Mutating an antibody Fv against a PadR family regulator

The target, a PadR family transcriptional regulator from Nitrospirillum amazonense: MVRDTIGSFEKLVLSAVHRLAGQGYAVSIVDEIEKRTAQAPNPGAVYATLDRLQKKGFISSRLGEPTAERGGRRKRFYAIEAPGIRAMAAAQEIDRKLWDLAEVTI

The starting Fv: VH: QVQLQESGPGLVEPSGTLSLTCAVSGGSIEFGAYWTWVRQTPGTGLEWIGEIDYDGDTDYNPSLKSRVTISVDKSKNQFSLKLSSVIAADTAAYYCARKDPDTRSFDYWGQGTLVTVSS VL: DIQMTQSPSSLSASVGDRVSITCRASQNIWNDLNWYQQKPGKAPKLLINAASSLQSGVPSRVSGSGSGTDFTLTISSLQSEDFATYYCQQGGKSPWTFGQGTKVEIK

Structure prediction before any mutation:
Amino acid sequence: MVRDTIGSFEKLVLSAVHRLAGQGYAVSIVDEIEKRTAQAPNPGAVYATLDRLQKKGFISSRLGEPTAERGGRRKRFYAIEAPGIRAMAAAQEIDRKLWDLAEVTI
Amino acid sequence: QVQLQESGPGLVEPSGTLSLTCAVSGGSIEFGAYWTWVRQTPGTGLEWIGEIDYDGDTDYNPSLKSRVTISVDKSKNQFSLKLSSVIAADTAAYYCARKDPDTRSFDYWGQGTLVTVSS
Amino acid sequence: DIQMTQSPSSLSASVGDRVSITCRASQNIWNDLNWYQQKPGKAPKLLINAASSLQSGVPSRVSGSGSGTDFTLTISSLQSEDFATYYCQQGGKSPWTFGQGTKVEIK
């Protein structure tokens, strides 16, 4: 099993995609990150990160149906894939090990 | 609404660098799209060269990526293409275009500019 | 890379004819298929996104269908302004690739 590292912003985006359970699109992913972190990420940075995660095979995407209430534009919905779940689990394990070691004297 | 216009030299010497700029008007580079270069020859048809987002993240066609640099200048609302070490096969019409990140379609195009690599 | 193959390479037709152009992707691209029209000396113009969604201002005689690997552009009653070259383009996976084009000529 080959472990692939993900950056901190990739972790935010990937976890938001996972939490939205296949119904995440760029705006809702931005909103989910903001709700969880109190930081409103740049939508363009979210799109770039989604593209990188998809290239790595960590997420997949497909176009949804157009809606009149959103000006008839289609949204691209993202879903986490098994490699993405493994990458998140690996990142969580690294973080857990770091916290176990970080505070020994306070 | 969004308008794109290519500019740059129409003639480049072999082994030189092709350099083009795309001016964007009626919209801002700072939002919601990928800024793209596509070229066209009668022999190879339409070929995607690469794209850049407003943060400077690029994606290049693997066939060209060793010679291609795309950059963005937000203050001028422009993005640019450099293709190094040009050969006769790089003679083409060069277009700038906007890519919608959801449909991944090129919804706005510049008029195109012919660049000739002459010996 | 996803290869896009159009058929036919060219066709001759008269005003009023129904014409169809096919596009095949080398792998599944779901509905991530776009169609363009290009007239001589002009940039390509986006007609259809997502296999079947018409762009604003595109006449209803133009339609797109298909999913997966096989896609069709249809012009139900050809008009004089429809003589052009048509391209399909996939949005499934970078690098974004185009079909080789179909030239629609007046008979």
């Amino acid at each position: 099993m080959v472990r692939d590292t993900i950056g901190s912003f990739e972790k935010l985006v990937l976890s938001a995609v996972h939490r939205l359970a296949g119904q995440g699109y760029a705006v809702s992913i931005v909103d989910e990150i903001e709700k969880r972190t109190a930081q409103a990420p740049n939508p363009g940075a979210v799109y770039a990160t989604l593209d990188r995660l998809q290239k790595k095979g960590f997420i997949s995407s497909r176009l949804g149906e157009p809606t009149a209430e959103r000006g008839g534009r289609r949204k691209r919905f993202y879903a986490i894939e098994a490699p993405g779940i493994r990458a998140m689990a690996a990142a969580q394990e690294i973080d857990r090990k770091l916290w176990d070691l970080a505070e020994v004297t306070i | 609404q969004v308008q794109l216009q290519e500019s740059g030299p129409g003639l480049v010497e072999p082994s030189g660098t092709l350099s083009l700029t795309c001016a964007v008007s009626g919209g801002s580079i700072e939002f919601g799209a990928y800024w793209t270069w596509v070229r066209q020859t009668p022999g190879t048809g339409l070929e995607w060269i690469g794209e850049i987002d407003y943060d400077g993240d690029t994606d290049y066609n693997p066939s060209l990526k060793s010679r291609v640099t795309i950059s963005v200048d937000k203050s001028k609302n422009q993005f640019s293409l450099k293709l190094s070490s040009v050969i006769a096969a790089d003679t083409a019409a060069y277009y700038c275009a906007r890519k919608d990140p959801d449909t991944r379609s090129f919804d706005y195009w510049g008029q195109g500019t012919l660049v000739t690599v002459s010996s | 890379d996803i290869q896009m193959t159009q058929s036919p390479s060219s066709l001759s037709a008269s005003v009023g004819d129904r014409v169809s152009i096919t596009c095949r992707a080398s792998q599944n691209i779901w509905n991530d298929l776009n169609w363009y029209q290009q007239k001589p000396g002009k940039a390509p113009k986006l007609l259809i996104n997502a296999a079947s969604s018409l762009q604003s201002g595109v006449p209803s005689r133009v339609s797109g269908s298909g999913s997966g690997t096989d896609f069709t552009l249809t012009i139900s009653s050809l008009q004089s302004e429809d003589f052009a070259t048509y391209y399909c383009q996939q949005g499934g996976k970078s690098p974004w690739t185009f079909g080789q084009g179909t030239k629609v000529e007046i008979k």

The site comprised a helical stretch bearing Tyr47, Asp51, Gln54 and Lys55, and a basic loop and strand bearing Arg73, Arg74 and Arg76. Binder residues are marked VH or VL, and unmarked residues are the target's. Numbering is sequential along each chain. Every structure and outcome here was computed, and none was measured.

Trial 1 changed VH Arg104 to Asn in CDR-H3. The arginine had hydrogen-bonded to Gln54 and rested against Arg76 despite their like charges. The mutant ranked far lower than the start and could not be placed reliably on the target. Asparagine was probably too short to reach the same partners.

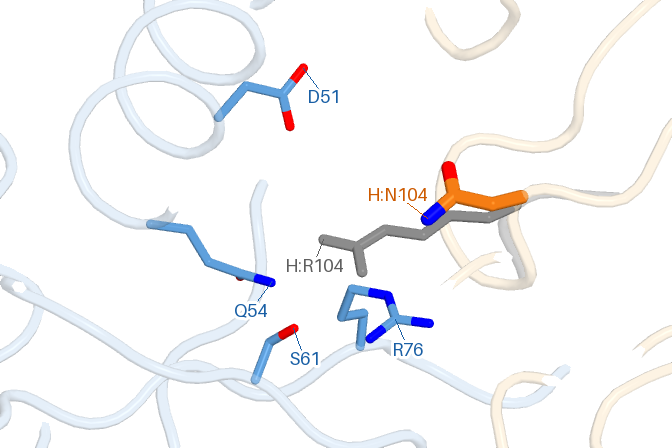
VH Arg104 to Asn near Asp51, Gln54 and Arg76, with the old side chain gray, the new one orange and target residues blue. Each close-up shows one of several predicted models, with close polar atoms joined by dashes; the discussion ignores those that don't recur across predictions.

Trial 2 combined VH Tyr54 to Asp, VH Asp102 to Glu and VH Arg104 to Tyr. The CDR-H2 tyrosine had no stable partner, while in CDR-H3 the aspartate hydrogen-bonded to Tyr47 and, through its backbone, to Arg76, and the arginine held Gln54. The modelled interface deteriorated sharply. No dependable pose emerged, and the damage could not be assigned to any one mutation.

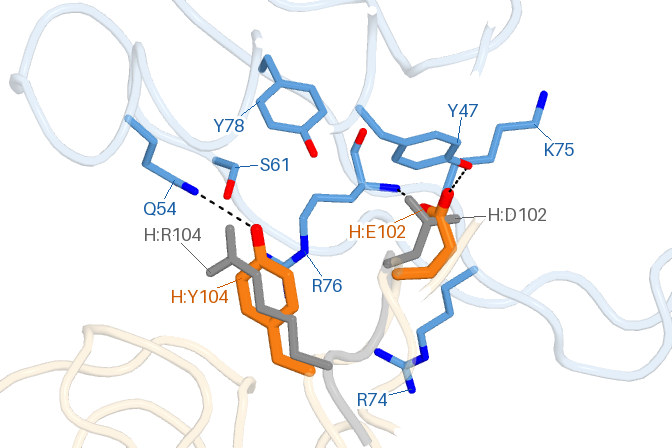
VH Asp102 to Glu and VH Arg104 to Tyr, with Tyr47, Gln54 and Arg76.

Trial 3 changed VH Pro101 to Tyr, VL Asn31 to Leu and VL Ser53 to Trp. The CDR-H3 proline had lain against Tyr47, the CDR-L1 asparagine had grazed Leu63 and Arg74, and the CDR-L2 serine had hydrogen-bonded to Arg74. This was a poorer predicted binder. The new tyrosine hydrogen-bonded to Tyr78 and the Tyr47 backbone, and the tryptophan met Pro66 and Arg74. However, VH Tyr34 lost its bond to the Tyr47 backbone and VH Asp57 its salt bridge with Arg52, suggesting that the added bulk displaced useful contacts.

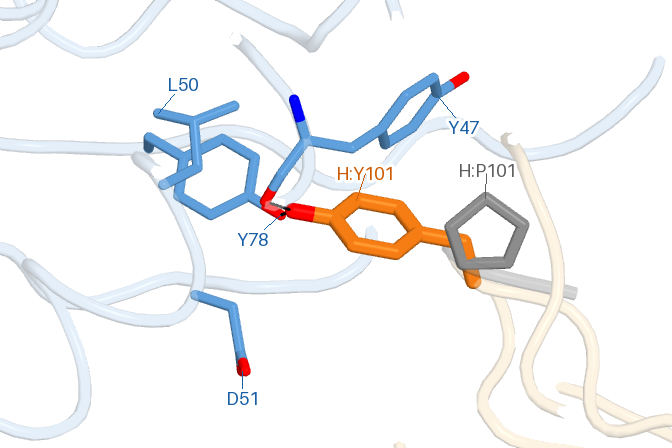
VH Pro101 to Tyr beside Tyr47 and Tyr78.

Trial 4 paired VH Tyr54 to Asp with VL Asn31 to Tyr, at positions with little or no target contact. It ranked far lower. VL Tyr31 gained a hydrogen bond and packing with Glu65, while VH Asp102 stopped packing against Arg76. These modest changes did not explain so large a drop.

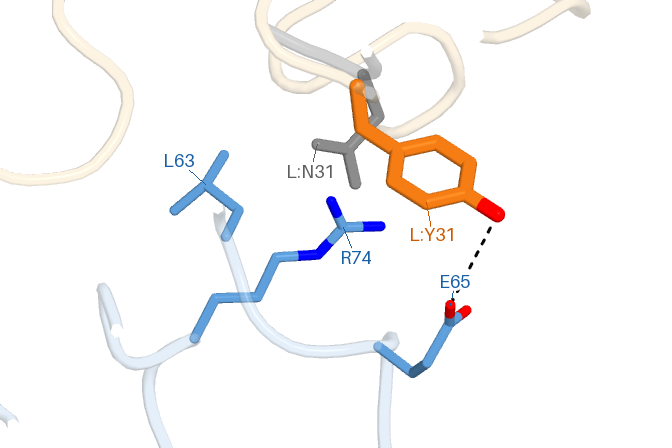
VL Asn31 to Tyr near Leu63, Glu65 and Arg74.

Trial 5 changed the uncontacted VH Tyr54 to Asn, and VL Gly91, which brushed Arg76 from CDR-L3, to Met. The result was a much poorer predicted binder, with no reliable placement. There may have been no room for methionine, although its effect was not isolated.

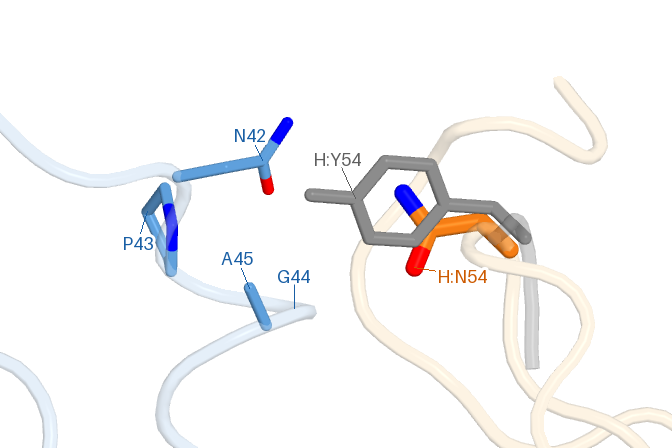
VH Tyr54 to Asn, overlaid on the earlier pose near Asn42, Pro43 and Gly44.

Trial 6 changed only VL Ala50, which sat against Arg74 in CDR-L2, to Asp. The modelled interface deteriorated greatly, and the pose became uncertain. An acid beside an arginine can look attractive, but a carboxylate in a snug spot may shed its water without reaching salt-bridge geometry.

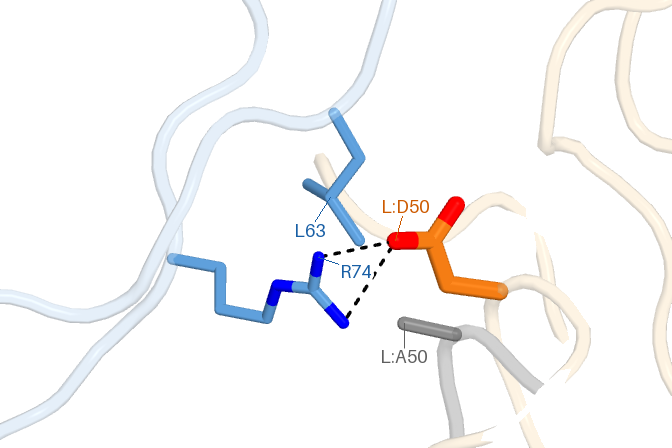
VL Ala50 to Asp beside Leu63 and Arg74.

Trial 7 combined VH Tyr54 to Pro with VL Ser53 to Asn. Only the serine had a steady partner, Arg74. The ranking was essentially unchanged, so the start remained the best design so far. The asparagine only skimmed Arg74, but VH Tyr34 gained a hydrogen bond to the Ala48 backbone and VH Arg104 a salt bridge with Asp51, perhaps offsetting the loss.

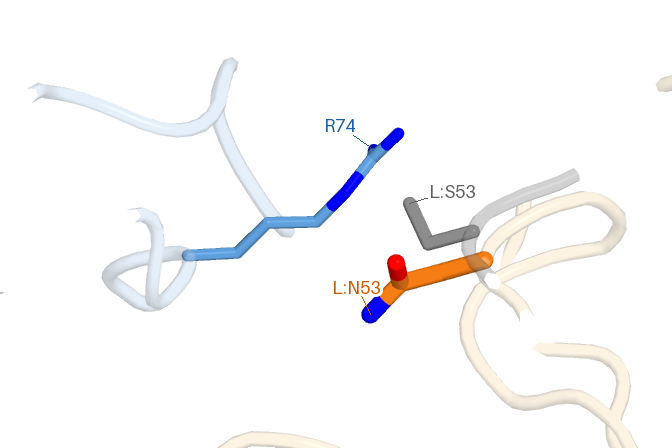
VL Ser53 to Asn beside Arg74.

Trial 8 changed VH Tyr34 to Lys in CDR-H1 and VL Ser94 to Asp in CDR-L3. The tyrosine had hydrogen-bonded to Asp51 and the Tyr47 backbone, and the serine had scarcely reached Lys55. The modelled interface improved, and both mutations were carried forward. VH Lys34 formed a salt bridge with Asp51, as did VL Asp94 with Lys55. Matching the helix's charges probably helped, though the contributions could not be separated.

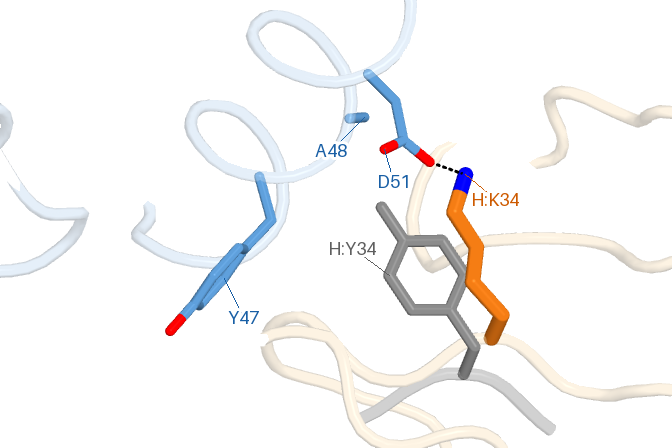
VH Tyr34 to Lys near Tyr47, Ala48 and Asp51.

Trial 9 changed VH Gly32 to Val in CDR-H1, with VH Asp53 to Phe and VH Asp57 to Thr in CDR-H2. The glycine had lightly touched Gly44 and Tyr47, VH Asp53 had grazed Ala48, and VH Asp57 had paired with Arg52. The design ranked higher, and all three were kept. The pose shifted, with the phenylalanine settling on Pro43 and Gly44, VH Arg104 bridging to Asp51 and the VL Gly92 backbone bonding to Gln54. An aromatic ring suits the exposed surface of proline and glycine, and these gains plausibly outweighed the lost Arg52 salt bridge and the one between VH Asp59 and Lys55.

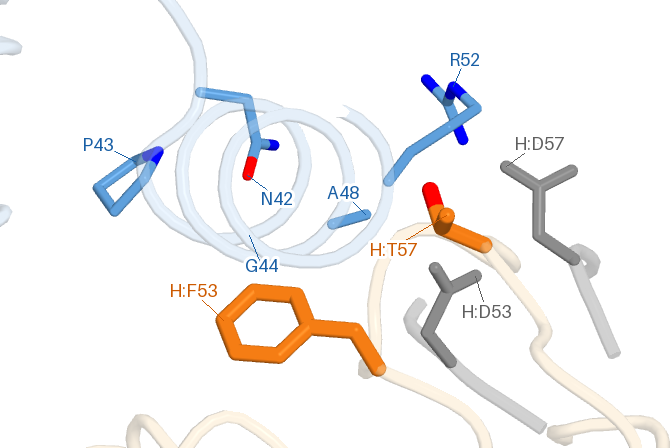
VH Asp53 to Phe and VH Asp57 to Thr, with Pro43, Gly44, Ala48 and Arg52.

Trial 10 changed VH Phe53 to Asn, VL Asp32 to Asn and VL Asn49 to Ser. The phenylalanine had covered Pro43 and Gly44, the CDR-L1 aspartate had formed a salt bridge with Arg76, and the framework asparagine had just reached Arg74. The variant ranked far below the best design so far and had no trustworthy pose. Removing both a packing ring and a charge partner was the likely cause.

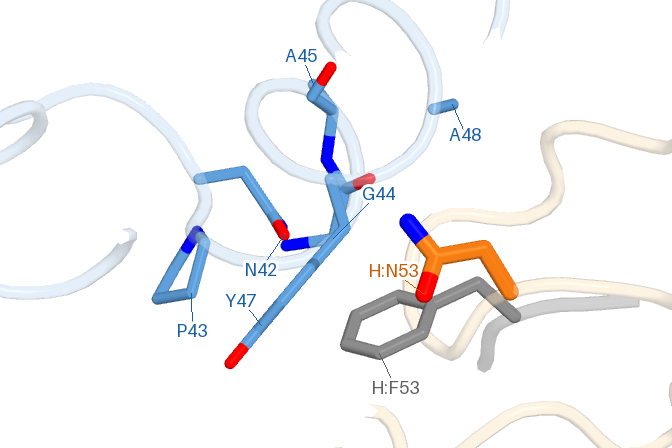
VH Phe53 to Asn, overlaid on the earlier pose near Pro43, Gly44 and Tyr47.

Trial 11 changed VH Pro101 to Leu, VH Arg104 to Tyr and VL Trp30 to Asp. The proline had contacted Tyr47, the arginine Asp51, Gln54 and Arg76, and the CDR-L1 tryptophan Arg62. The modelled interface deteriorated. In a shifted pose, the leucine kept Tyr47 and the tyrosine kept Gln54 and Arg76. The arginine's salt bridge with Asp51 and the Arg62 packing were gone, and either loss could have mattered.

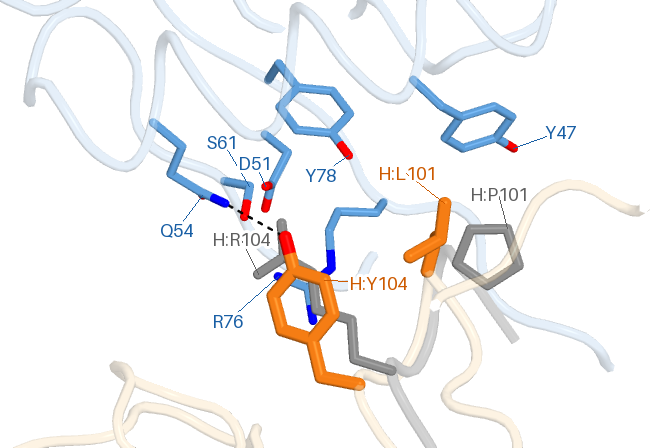
VH Arg104 to Tyr and VH Pro101 to Leu, with Tyr47, Asp51, Gln54 and Arg76.

Trial 12 changed VH Arg104, with those same partners, to Trp alone. This was a far poorer predicted binder. The ring lay against Gln54 and Arg76 without the salt bridge or hydrogen bond, and the pose moved, drawing VH Phe53 off Pro43. Bulk apparently could not replace arginine's reach, charge and hydrogen bonding.

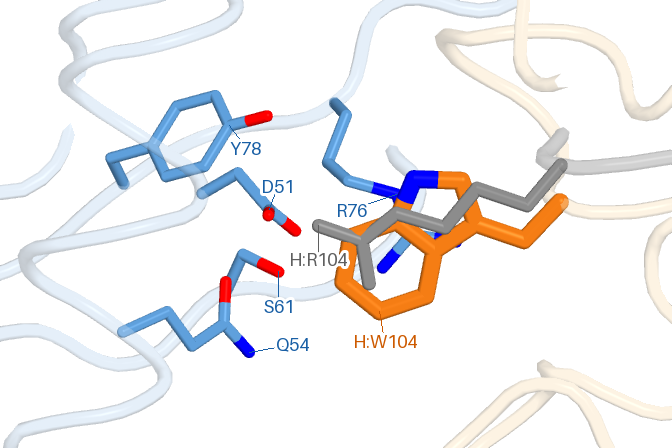
VH Arg104 to Trp among Asp51, Gln54 and Arg76.

Trial 13 changed VL Asp32, the salt-bridge partner of Arg76, to Gln. It ranked lower. Glutamine still hydrogen-bonded to Arg76, but VL Trp30 left Arg62 and VL Gly92 lost its bond to Gln54. The negative charge seemed to help anchor VL.

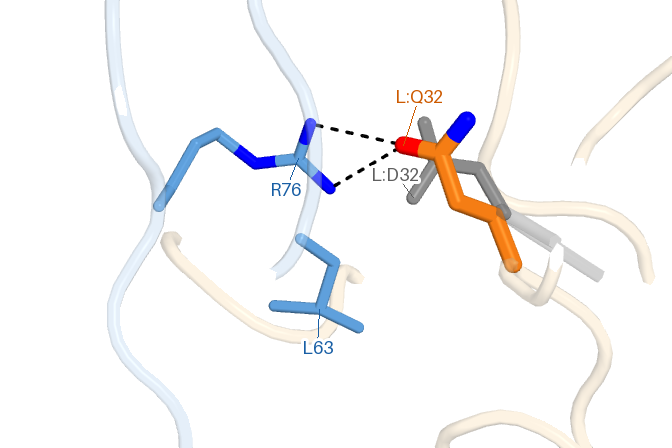
VL Asp32 to Gln near Leu63 and Arg76.

Trial 14 changed VL Lys93, a CDR-L3 residue with no lasting target contact, to Gln. The mutant was a better predicted binder and became the best design so far. The glutamine only brushed Lys55, but neighbouring VL Asp94 added a hydrogen bond from its backbone to that lysine. Removing a positive charge near Lys55 may have let the loop settle closer.

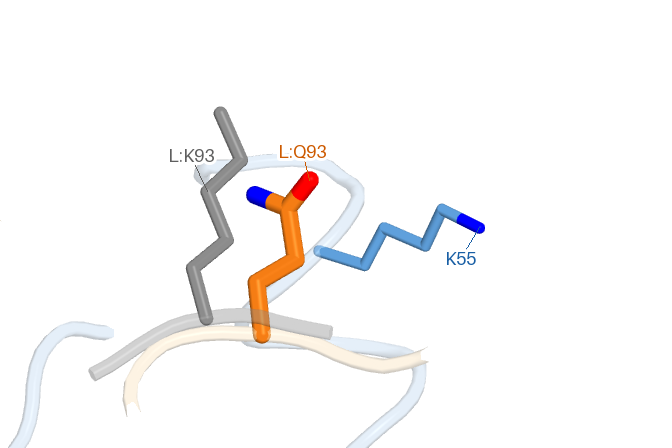
VL Lys93 to Gln beside Lys55.

Trial 15 combined VH Asp102 to Trp with VL Asp32 to Glu. The VH aspartate had bridged to Arg70, nestled against Arg74, Lys75 and Arg76, and shared backbone hydrogen bonds with Arg76, the VL aspartate's partner. The modelled interface deteriorated severely, leaving no credible pose. A large neutral ring probably fitted this basic patch badly, though the longer VL acid may have contributed.

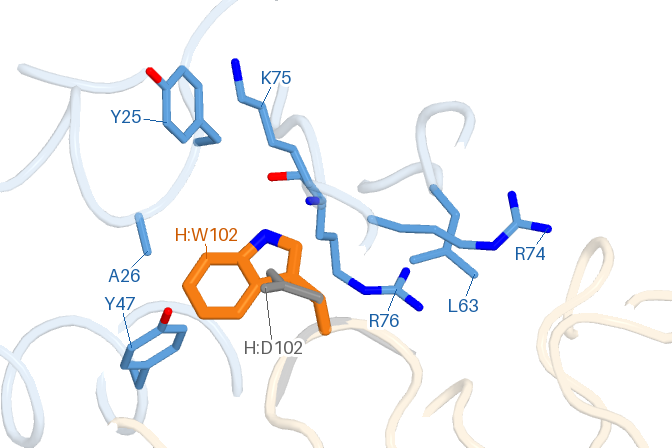
VH Asp102 to Trp, overlaid on the earlier pose near Arg74, Lys75 and Arg76.

Trial 16 changed VL Asn31, in glancing contact with Leu63, to Tyr. It ranked about level and was not kept. The tyrosine found no consistent partner. This pointed to VH Tyr54 to Asp as the likelier problem in trial 4, although the surrounding design had since changed.

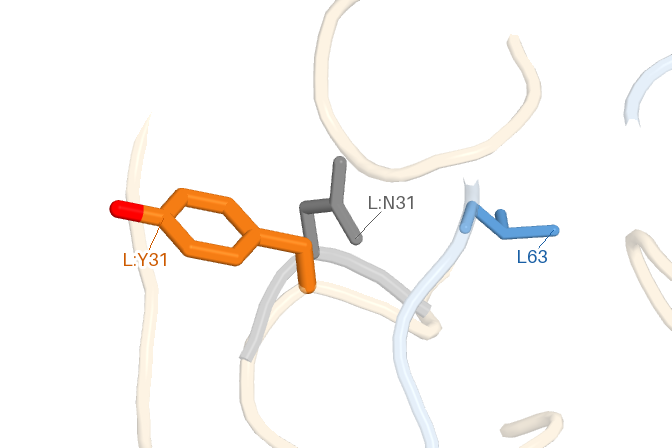
VL Asn31 to Tyr near Leu63.

The best design overall came from trial 14 and ranked far higher than the start, with a confidently predicted interface. It carried VH Gly32 to Val, VH Tyr34 to Lys, VH Asp53 to Phe, VH Asp57 to Thr, VL Lys93 to Gln and VL Ser94 to Asp.

Its sequence: VH: QVQLQESGPGLVEPSGTLSLTCAVSGGSIEFVAKWTWVRQTPGTGLEWIGEIFYDGTTDYNPSLKSRVTISVDKSKNQFSLKLSSVIAADTAAYYCARKDPDTRSFDYWGQGTLVTVSS VL: DIQMTQSPSSLSASVGDRVSITCRASQNIWNDLNWYQQKPGKAPKLLINAASSLQSGVPSRVSGSGSGTDFTLTISSLQSEDFATYYCQQGGQDPWTFGQGTKVEIK

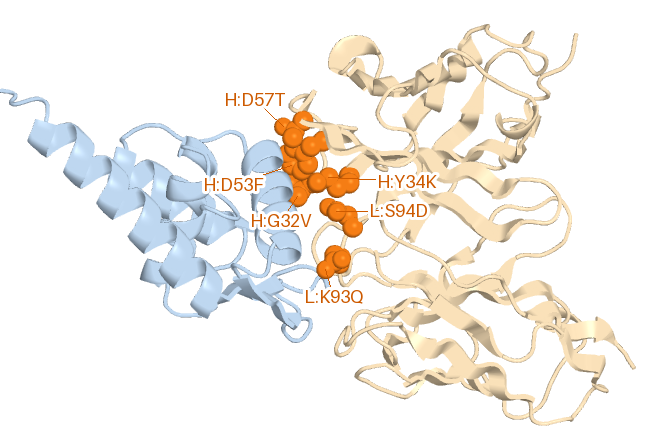
The whole final complex, with the target pale blue, the binder pale orange and side chains that differ from the start as orange spheres.

The predictions favored acids facing the target's basic residues: VH Asp100 at Arg73, VH Asp102 at Arg70, VL Asp32 at Arg76 and VL Asp94 at Lys55, with neutral VL Gln93 next door. They also favored the long, positive VH Arg104 reaching Asp51 and Gln54. Along the helix, they preferred a ring at VH 53 over Pro43 and Gly44, with VH Thr57 alongside, and VH Val32, VH Lys34 and VH Pro101 against Tyr47. The mutations among these helix-packing residues were supported only in groups, and VH Lys34 no longer bridged to Asp51 in the final model.

The clearest things to avoid were replacing VH Arg104, neutralizing VL Asp32 and putting an acid at VL 50. Combined mutations also argued, less firmly, against enlarging VH Pro101, VH Asp102 or VL Gly91, and against aspartate at VH 54.